Biochemist: The target is a DUF503 domain-containing protein from Proteinivoraceae: MKILYIELTIHIFECDNLKRKRNIANSMAAKLKNKFNVSVAQKHDKLLNSFILGLAMVSTEYKLLIKHKEIILNFLEQLEYPIEIVEIHSEII

The starting antibody Fv, numbered sequentially along each chain, is: VH: EVQLLESGGRLVQPGGSLTLSCAASGFTFSRYVMSWLRQAPGKGLEWVSGINSRGDYTYYAASVKGRFTISRDNSKNTLYLQMNSLTADDTAVYYCAKNSLTISLSYSDQYWGQGTLVTVSS VL: DIQMTQSPSTLSASVGDRVNITCRASQSVSFFLAWYQQKPGKAPKFLMYKKYPPHTGVPSRFSGSGSGTEFTLTISSLQPDDFATYYCQHDDDLLWTFGQGTKVEIK

Structure prediction before any mutation:
Amino acid sequence: MKILYIELTIHIFECDNLKRKRNIANSMAAKLKNKFNVSVAQKHDKLLNSFILGLAMVSTEYKLLIKHKEIILNFLEQLEYPIEIVEIHSEII
Amino acid sequence: EVQLLESGGRLVQPGGSLTLSCAASGFTFSRYVMSWLRQAPGKGLEWVSGINSRGDYTYYAASVKGRFTISRDNSKNTLYLQMNSLTADDTAVYYCAKNSLTISLSYSDQYWGQGTLVTVSS
Amino acid sequence: DIQMTQSPSTLSASVGDRVNITCRASQSVSFFLAWYQQKPGKAPKFLMYKKYPPHTGVPSRFSGSGSGTEFTLTISSLQPDDFATYYCQHDDDLLWTFGQGTKVEIK
């Protein structure tokens, strides 16, 4: 079995409250789960404008995970949130 | 500091065989996808082959498939390229490269070695 | 597999010129459309991804634009150090795809 793990460090433009941050993060996670067969988790720090989004997908075929990595990353880049993805960690375990 | 040092490049005759090595240090080698690339004199960059971190999945450019074999020994932090049935078209500087694991969108943690020259000539 | 096509193959320019190099992908590309600079006898040097800020140490005259399948590297005012060959590259984990290169030459 192989696991694709993607972790994103996300900054939100002009975000000054934790509720707005959580609403954006929850919305992004829901869209990922609705579009893809993935597990999604969030990690929040004390910063009002930053959070980490982690997602995982399992497959028996390495090449399928490579293909889905590109599709998922394209989907995330096209999302219309007031965000900047500043760091991407990805690996197939 | 990341270091990739290719070795084994030399003059070989057409139809011959050669194994290239790449010694890696300064990072956890077993966590990274590794690649071989090449550049023929006066030509563009060409990706040759890649191998996943465990070494159980490999992929090859059409121009070398069936003739070249990529492998790795994670206990020795070493990447290999076995080249068989060489032709003049395989003459190039061969580079070892470490793929990125984490990418800041203002930098890449890819790293390239300095290359080793393979010449295939009568 | 994604194919990358650069234009032009060779570009003649003078110091101070604005230079545009185009890269077209056969299908949509995510974050990892990279631009590289290569000078003779040296390994390629990473410049930037797509439209994102240049790597530390890359002069601010370098900028990227584009999305989907068409991307442009722009040098706003060409300097003597910028005469080199430029490549676009897509990183797909095990498979890297390079454009054929654009050589920027002194006019």

Structural biologist: All structures and outcomes here are computed rather than measured.

Biochemist: What does VH Arg54Asp do? The arginine in CDR-H2 sits close to target Lys2.

Structural biologist: It is expected to help, and becomes the reference. Asp54 forms a salt bridge with Lys2, so the benefit probably comes from turning repulsion into attraction.

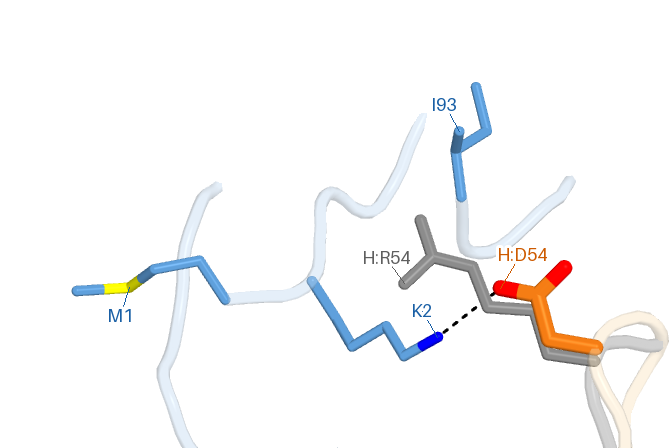
VH Arg54Asp beside target Met1, Lys2 and Ile93, with the old side chain gray, the new one orange and target residues blue. Only one of the repeated predictions is pictured each time, with dashes for its possible hydrogen bonds; some don't hold up in repeat predictions, and the text doesn't count them.

Biochemist: And VH Gln110His, at a CDR-H3 position with no stable target contact?

Structural biologist: Little change is expected, so the reference stays. Histidine makes no lasting contact either.

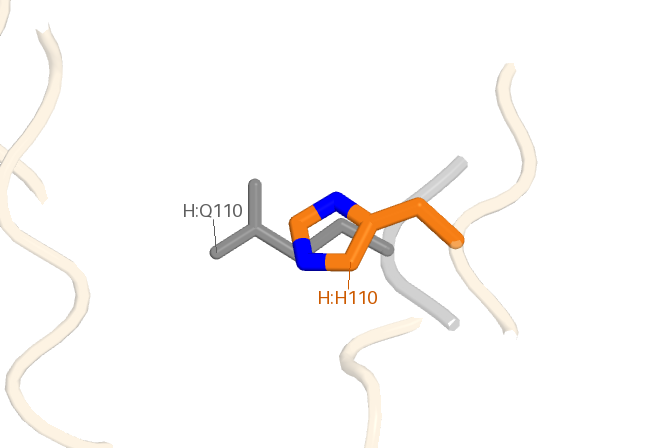
VH Gln110His, with no target residue near enough to draw.

Biochemist: Next is VH Arg31Lys/Leu105Arg. Arg31 forms a salt bridge with target Glu91, and Leu105 hydrogen-bonds to target Val86, backbone to backbone.

Structural biologist: The pair looks neutral and is not kept. Lys31 loses Glu91, while Arg105 keeps the backbone bond and adds a salt bridge to target Glu84. The gain may offset the loss.

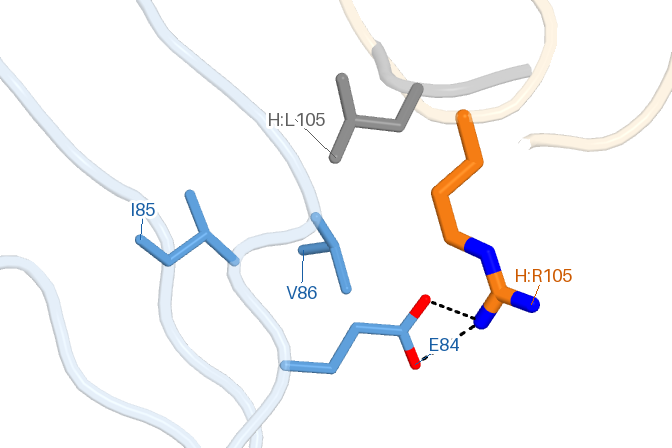
VH Leu105Arg near target Glu84, Ile85 and Val86.

Biochemist: What about VH Tyr57Arg/Thr102Met? Tyr57 rests against target Lys2 and Tyr62; Thr102 touches target Glu87 and hydrogen-bonds to His89.

Structural biologist: This is expected to hurt badly, and is discarded. No reliable binding arrangement emerges, so the new contacts are unknown. Arginine might repel Lys2, and methionine lacks threonine's hydroxyl, but neither can be blamed individually.

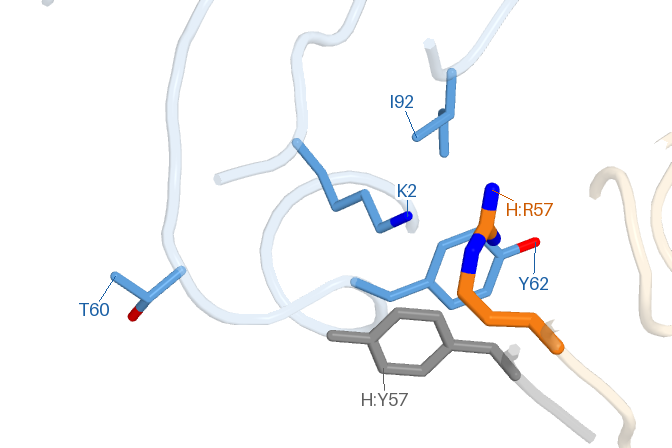
VH Tyr57Arg with target Lys2, Thr60, Tyr62 and Ile92.

Biochemist: Suppose VH Arg31Tyr/VL Phe31Tyr. Arg31 pairs with target Glu91, while Phe31 lies against target Leu73, Glu77, Ile85 and Ile88.

Structural biologist: No real difference is expected, and the reference stands. VH Tyr31 loses the salt bridge, while VL Tyr31 retains the ring's contacts. That largely hydrophobic patch seems to accept either aromatic.

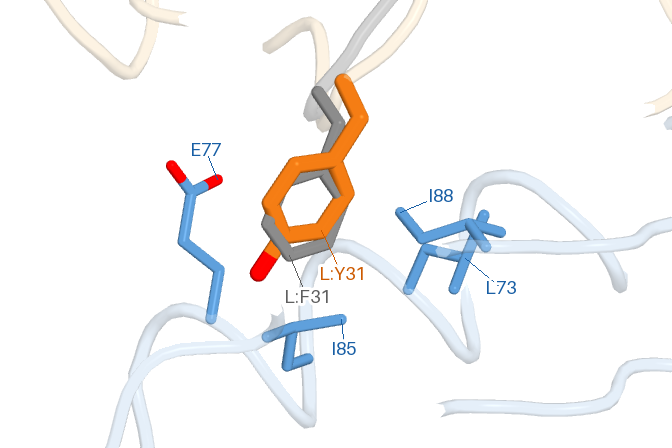
VL Phe31Tyr against target Leu73, Glu77, Ile85 and Ile88.

Biochemist: How does VL Tyr52Asp/Asp92Asn fare? Tyr52 hydrogen-bonds to target Glu77, and Asp92 sits near the like-charged target Glu70.

Structural biologist: It comes out about even and is left behind. Asp52 loses contact, and Asn92 only grazes target Ile66 and Glu70. Relief of repulsion at one position could be masked by a loss at the other.

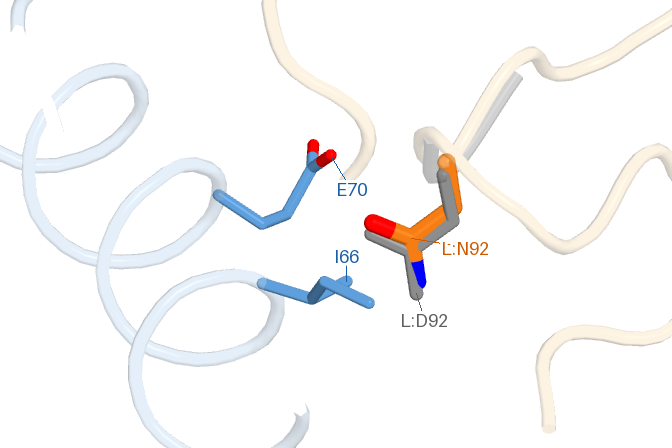
VL Asp92Asn near target Ile66 and Glu70.

Biochemist: Now VH Asn52Met, where the CDR-H2 asparagine leans on target Tyr62.

Structural biologist: That is expected to hurt, so Asn52 stays. Methionine additionally reaches target Lys2 and Ile92, but VL Asp93 loses its packing on target Tyr62, and VL Leu94 on Ile66. It may unsettle the neighboring loop's fit.

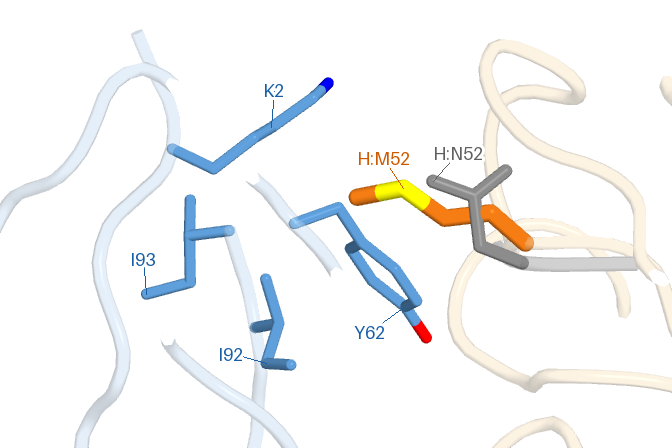
VH Asn52Met among target Lys2, Tyr62, Ile92 and Ile93.

Biochemist: What of VL Asp92Ser alone, replacing that CDR-L3 aspartate near target Glu70?

Structural biologist: The substitution is expected to help, and this candidate becomes the reference. Serine merely brushes target Ile66, so the likely benefit is removing a negative charge beside Glu70. Asparagine also removed it, but is larger and came with another substitution.

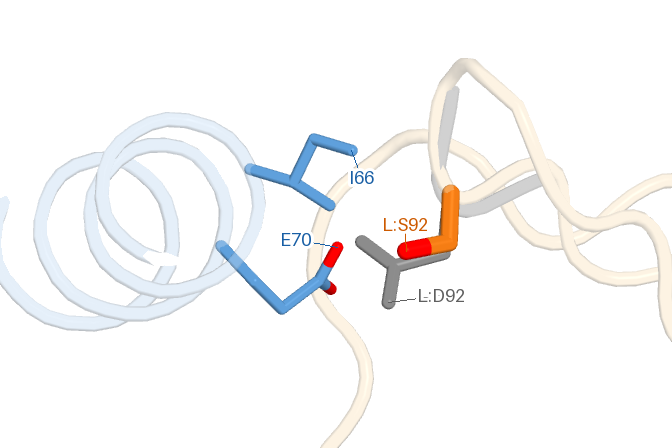
VL Asp92Ser near target Ile66 and Glu70.

Biochemist: And VH Asn52Met on this reference, with the asparagine still against target Tyr62?

Structural biologist: Here it is expected to hurt severely, and is rejected. Methionine again touches target Lys2, Tyr62 and Ile92. VL Asp93 trades its hydrogen bond to Tyr62 for a salt bridge with target Lys69, and VL Leu94 leaves target Ile66. Again, CDR-L3 appears disturbed.

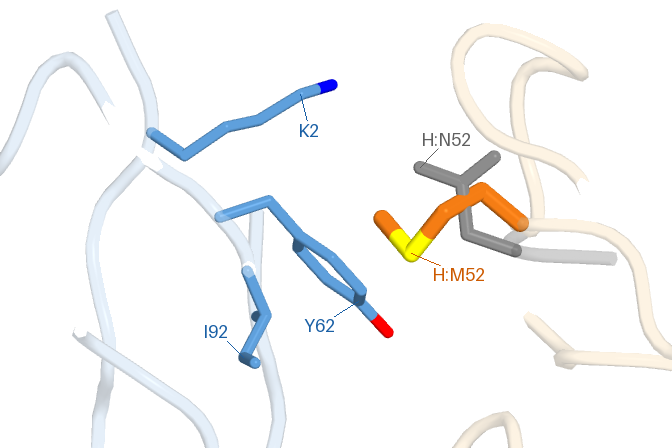
VH Asn52Met with target Lys2, Tyr62 and Ile92.

Biochemist: VL Phe32Met changes a CDR-L1 ring lying against target Lys69 and Leu73. What happens?

Structural biologist: It should neither help nor hurt, and is not adopted. Methionine only skims Lys69, Glu70 and Leu73, suggesting that phenylalanine's packing contributes modestly.

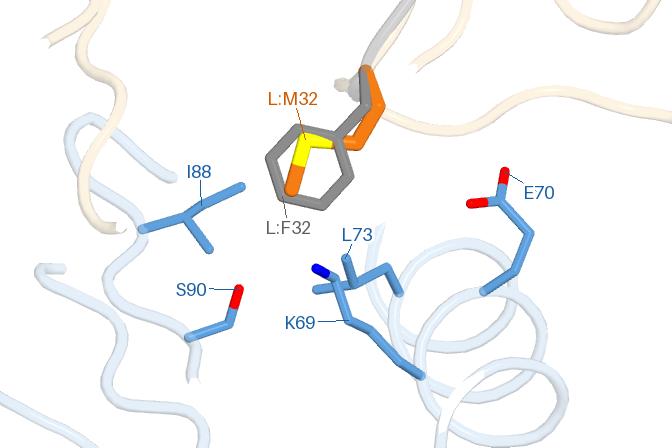
VL Phe32Met near target Lys69, Glu70, Leu73, Ile88 and Ser90.

Biochemist: How about VH Asn52Lys, at the contact with target Tyr62?

Structural biologist: Lysine is expected to hurt, leaving the reference unchanged. It still touches Tyr62 but brings positive charge near target Lys2, and VH Asp54 loses its salt bridge there. Repulsion plausibly compounds a poor fit.

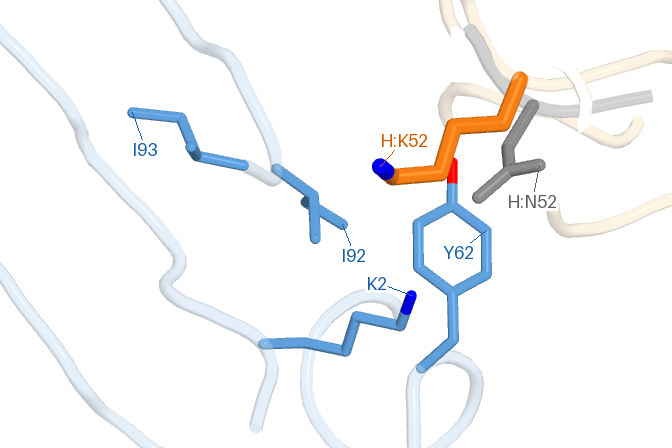
VH Asn52Lys among target Lys2, Tyr62, Ile92 and Ile93.

Biochemist: Consider VL Asp93Asn. The aspartate hydrogen-bonds to target Tyr62 and nestles against it and Ile66.

Structural biologist: The predicted effect is negligible, so Asp93 remains. Asparagine preserves those contacts, which suggests that shape and hydrogen bonding matter more here than charge.

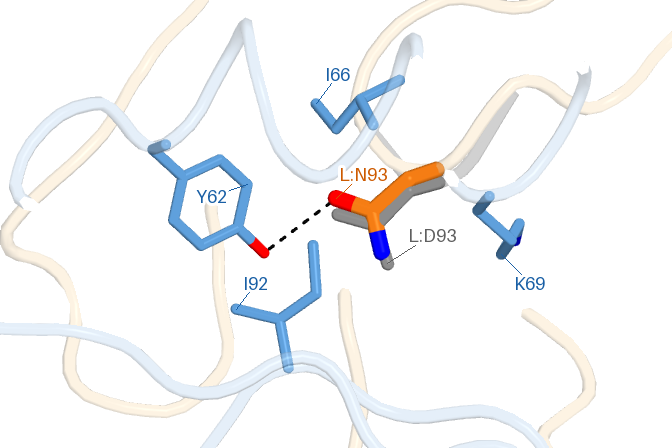
VL Asp93Asn with target Tyr62, Ile66, Lys69 and Ile92.

Biochemist: And VL Val29Asp? The valine only grazes target Glu70, Asn74 and Glu77.

Structural biologist: Expect much the same performance; it is not carried forward. Asp29 gains a backbone hydrogen bond to target Asn74, and VL Phe31 one to Glu70, while VL Ser28 and Ser30 lose bonds to those residues. CDR-L1 seems simply to exchange contacts.

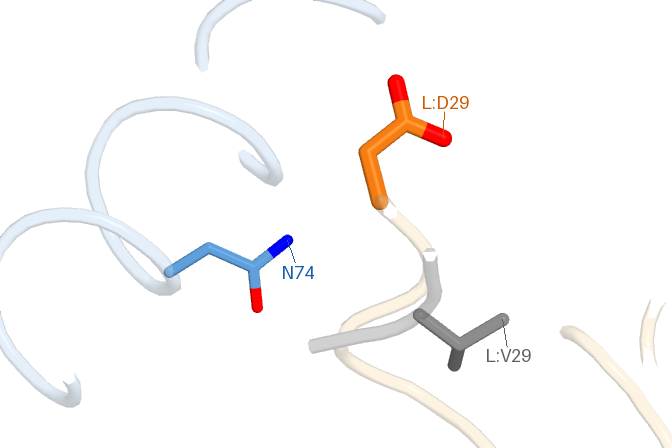
VL Val29Asp near target Asn74, with the old binder laid onto the new pose.

Biochemist: What does VH Ser53Pro do, given serine's faint contact with target Ile92?

Structural biologist: Nothing appreciable is expected, and the reference holds. Proline just brushes target Tyr62, so the position is probably peripheral.

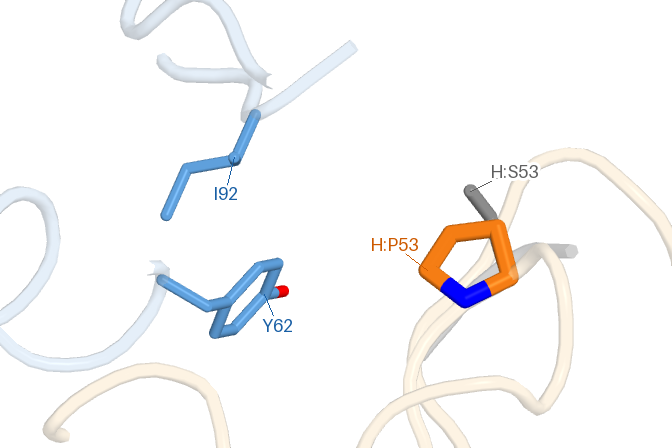
VH Ser53Pro near target Tyr62 and Ile92.

Biochemist: Then VL Phe32Trp/Leu33Ser. Phe32 lies against target Lys69 and Leu73; Leu33 has no consistent target contact.

Structural biologist: Together they are expected to help, and form the new reference. Trp32 packs against target Leu73, Ile88 and Ser90, while Ser33 stays out of contact. The larger ring may better span helix and strand, but serine could act through loop shape, so the credit belongs to the pair.

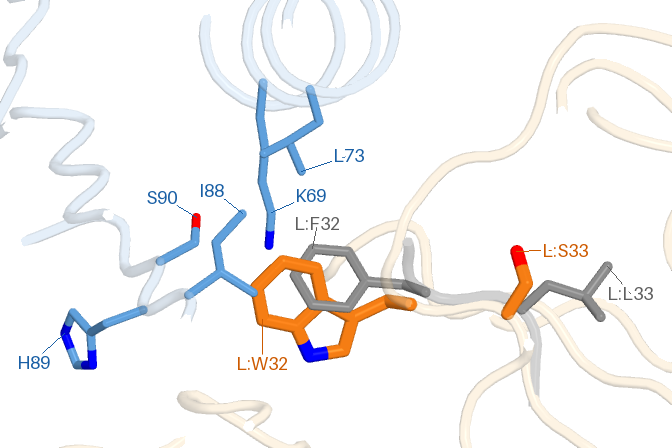
VL Phe32Trp/Leu33Ser with target Lys69, Leu73, Ile88, His89 and Ser90.

Biochemist: What about VH Asn52Val, replacing the amide against target Tyr62?

Structural biologist: Valine is expected to hurt, so asparagine is retained. It still touches Tyr62, and VL Asp93 gains a salt bridge to target Lys69, so the contacts don't explain the decline. With methionine and lysine also faring worse, the site may need asparagine's particular shape and polarity.

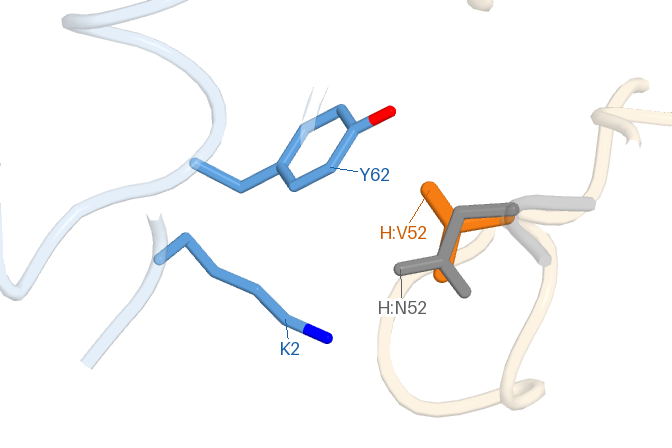
VH Asn52Val beside target Lys2 and Tyr62.

Biochemist: And VH Leu101Phe? This CDR-H3 leucine touches target His89 and Glu91 and makes a backbone hydrogen bond with Ser90.

Structural biologist: The two residues are expected to perform alike, so leucine stays. Phenylalanine keeps the same contacts, and the extra bulk apparently adds little.

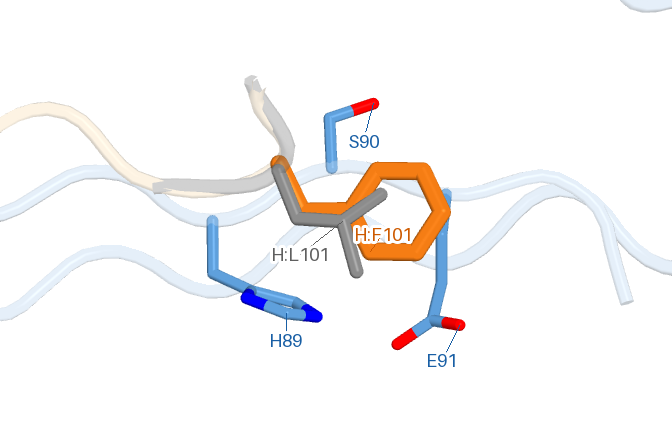
VH Leu101Phe along target His89, Ser90 and Glu91.

Biochemist: Which design is best overall?

Structural biologist: The one carrying VH Arg54Asp and VL Phe32Trp/Leu33Ser/Asp92Ser. It is predicted to be far better than the start, with a confidently modelled interface: VH: EVQLLESGGRLVQPGGSLTLSCAASGFTFSRYVMSWLRQAPGKGLEWVSGINSDGDYTYYAASVKGRFTISRDNSKNTLYLQMNSLTADDTAVYYCAKNSLTISLSYSDQYWGQGTLVTVSS VL: DIQMTQSPSTLSASVGDRVNITCRASQSVSFWSAWYQQKPGKAPKFLMYKKYPPHTGVPSRFSGSGSGTEFTLTISSLQPDDFATYYCQHDSDLLWTFGQGTKVEIK

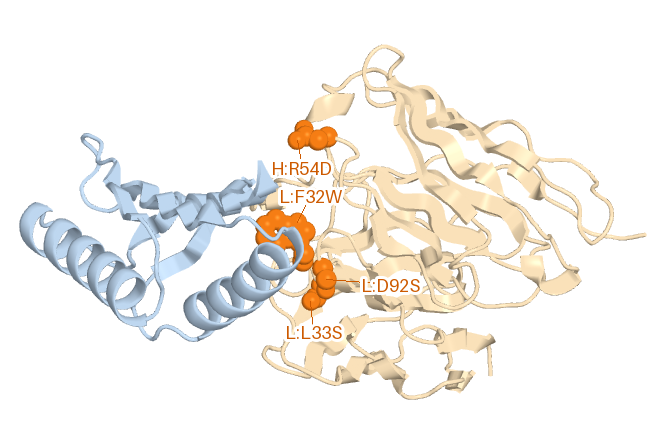
The final complex, with the target pale blue, the binder pale orange and side chains differing from the start as orange spheres.

Biochemist: So what does this target want from a binder?

Structural biologist: The predictions favor a CDR-H3 running along the target's strand, with VH Leu101, Ile103 and Leu105 making backbone bonds to target Ser90, Ile88 and Val86. Side chains at VH 101 and 105 appear to have some latitude. Aromatics at VL 31 and 32 cover target Leu73 and Ile88, with tryptophan at 32 favored in combination with Ser33.

They also favor complementary charges: VH Asp54 and Asp56 at target Lys2, VL Lys50 and Lys51 at target Glu77, and a small, neutral VL 92 near target Glu70, which hydrogen-bonds to VL Ser30 and His90. Around target Tyr62, they favor keeping VH Asn52 and a hydrogen-bonding aspartate or asparagine at VL 93.

They argue against positive charge near target Lys2, negative charge at VL 92, methionine, lysine or valine at VH 52, and the combination VH Tyr57Arg/Thr102Met.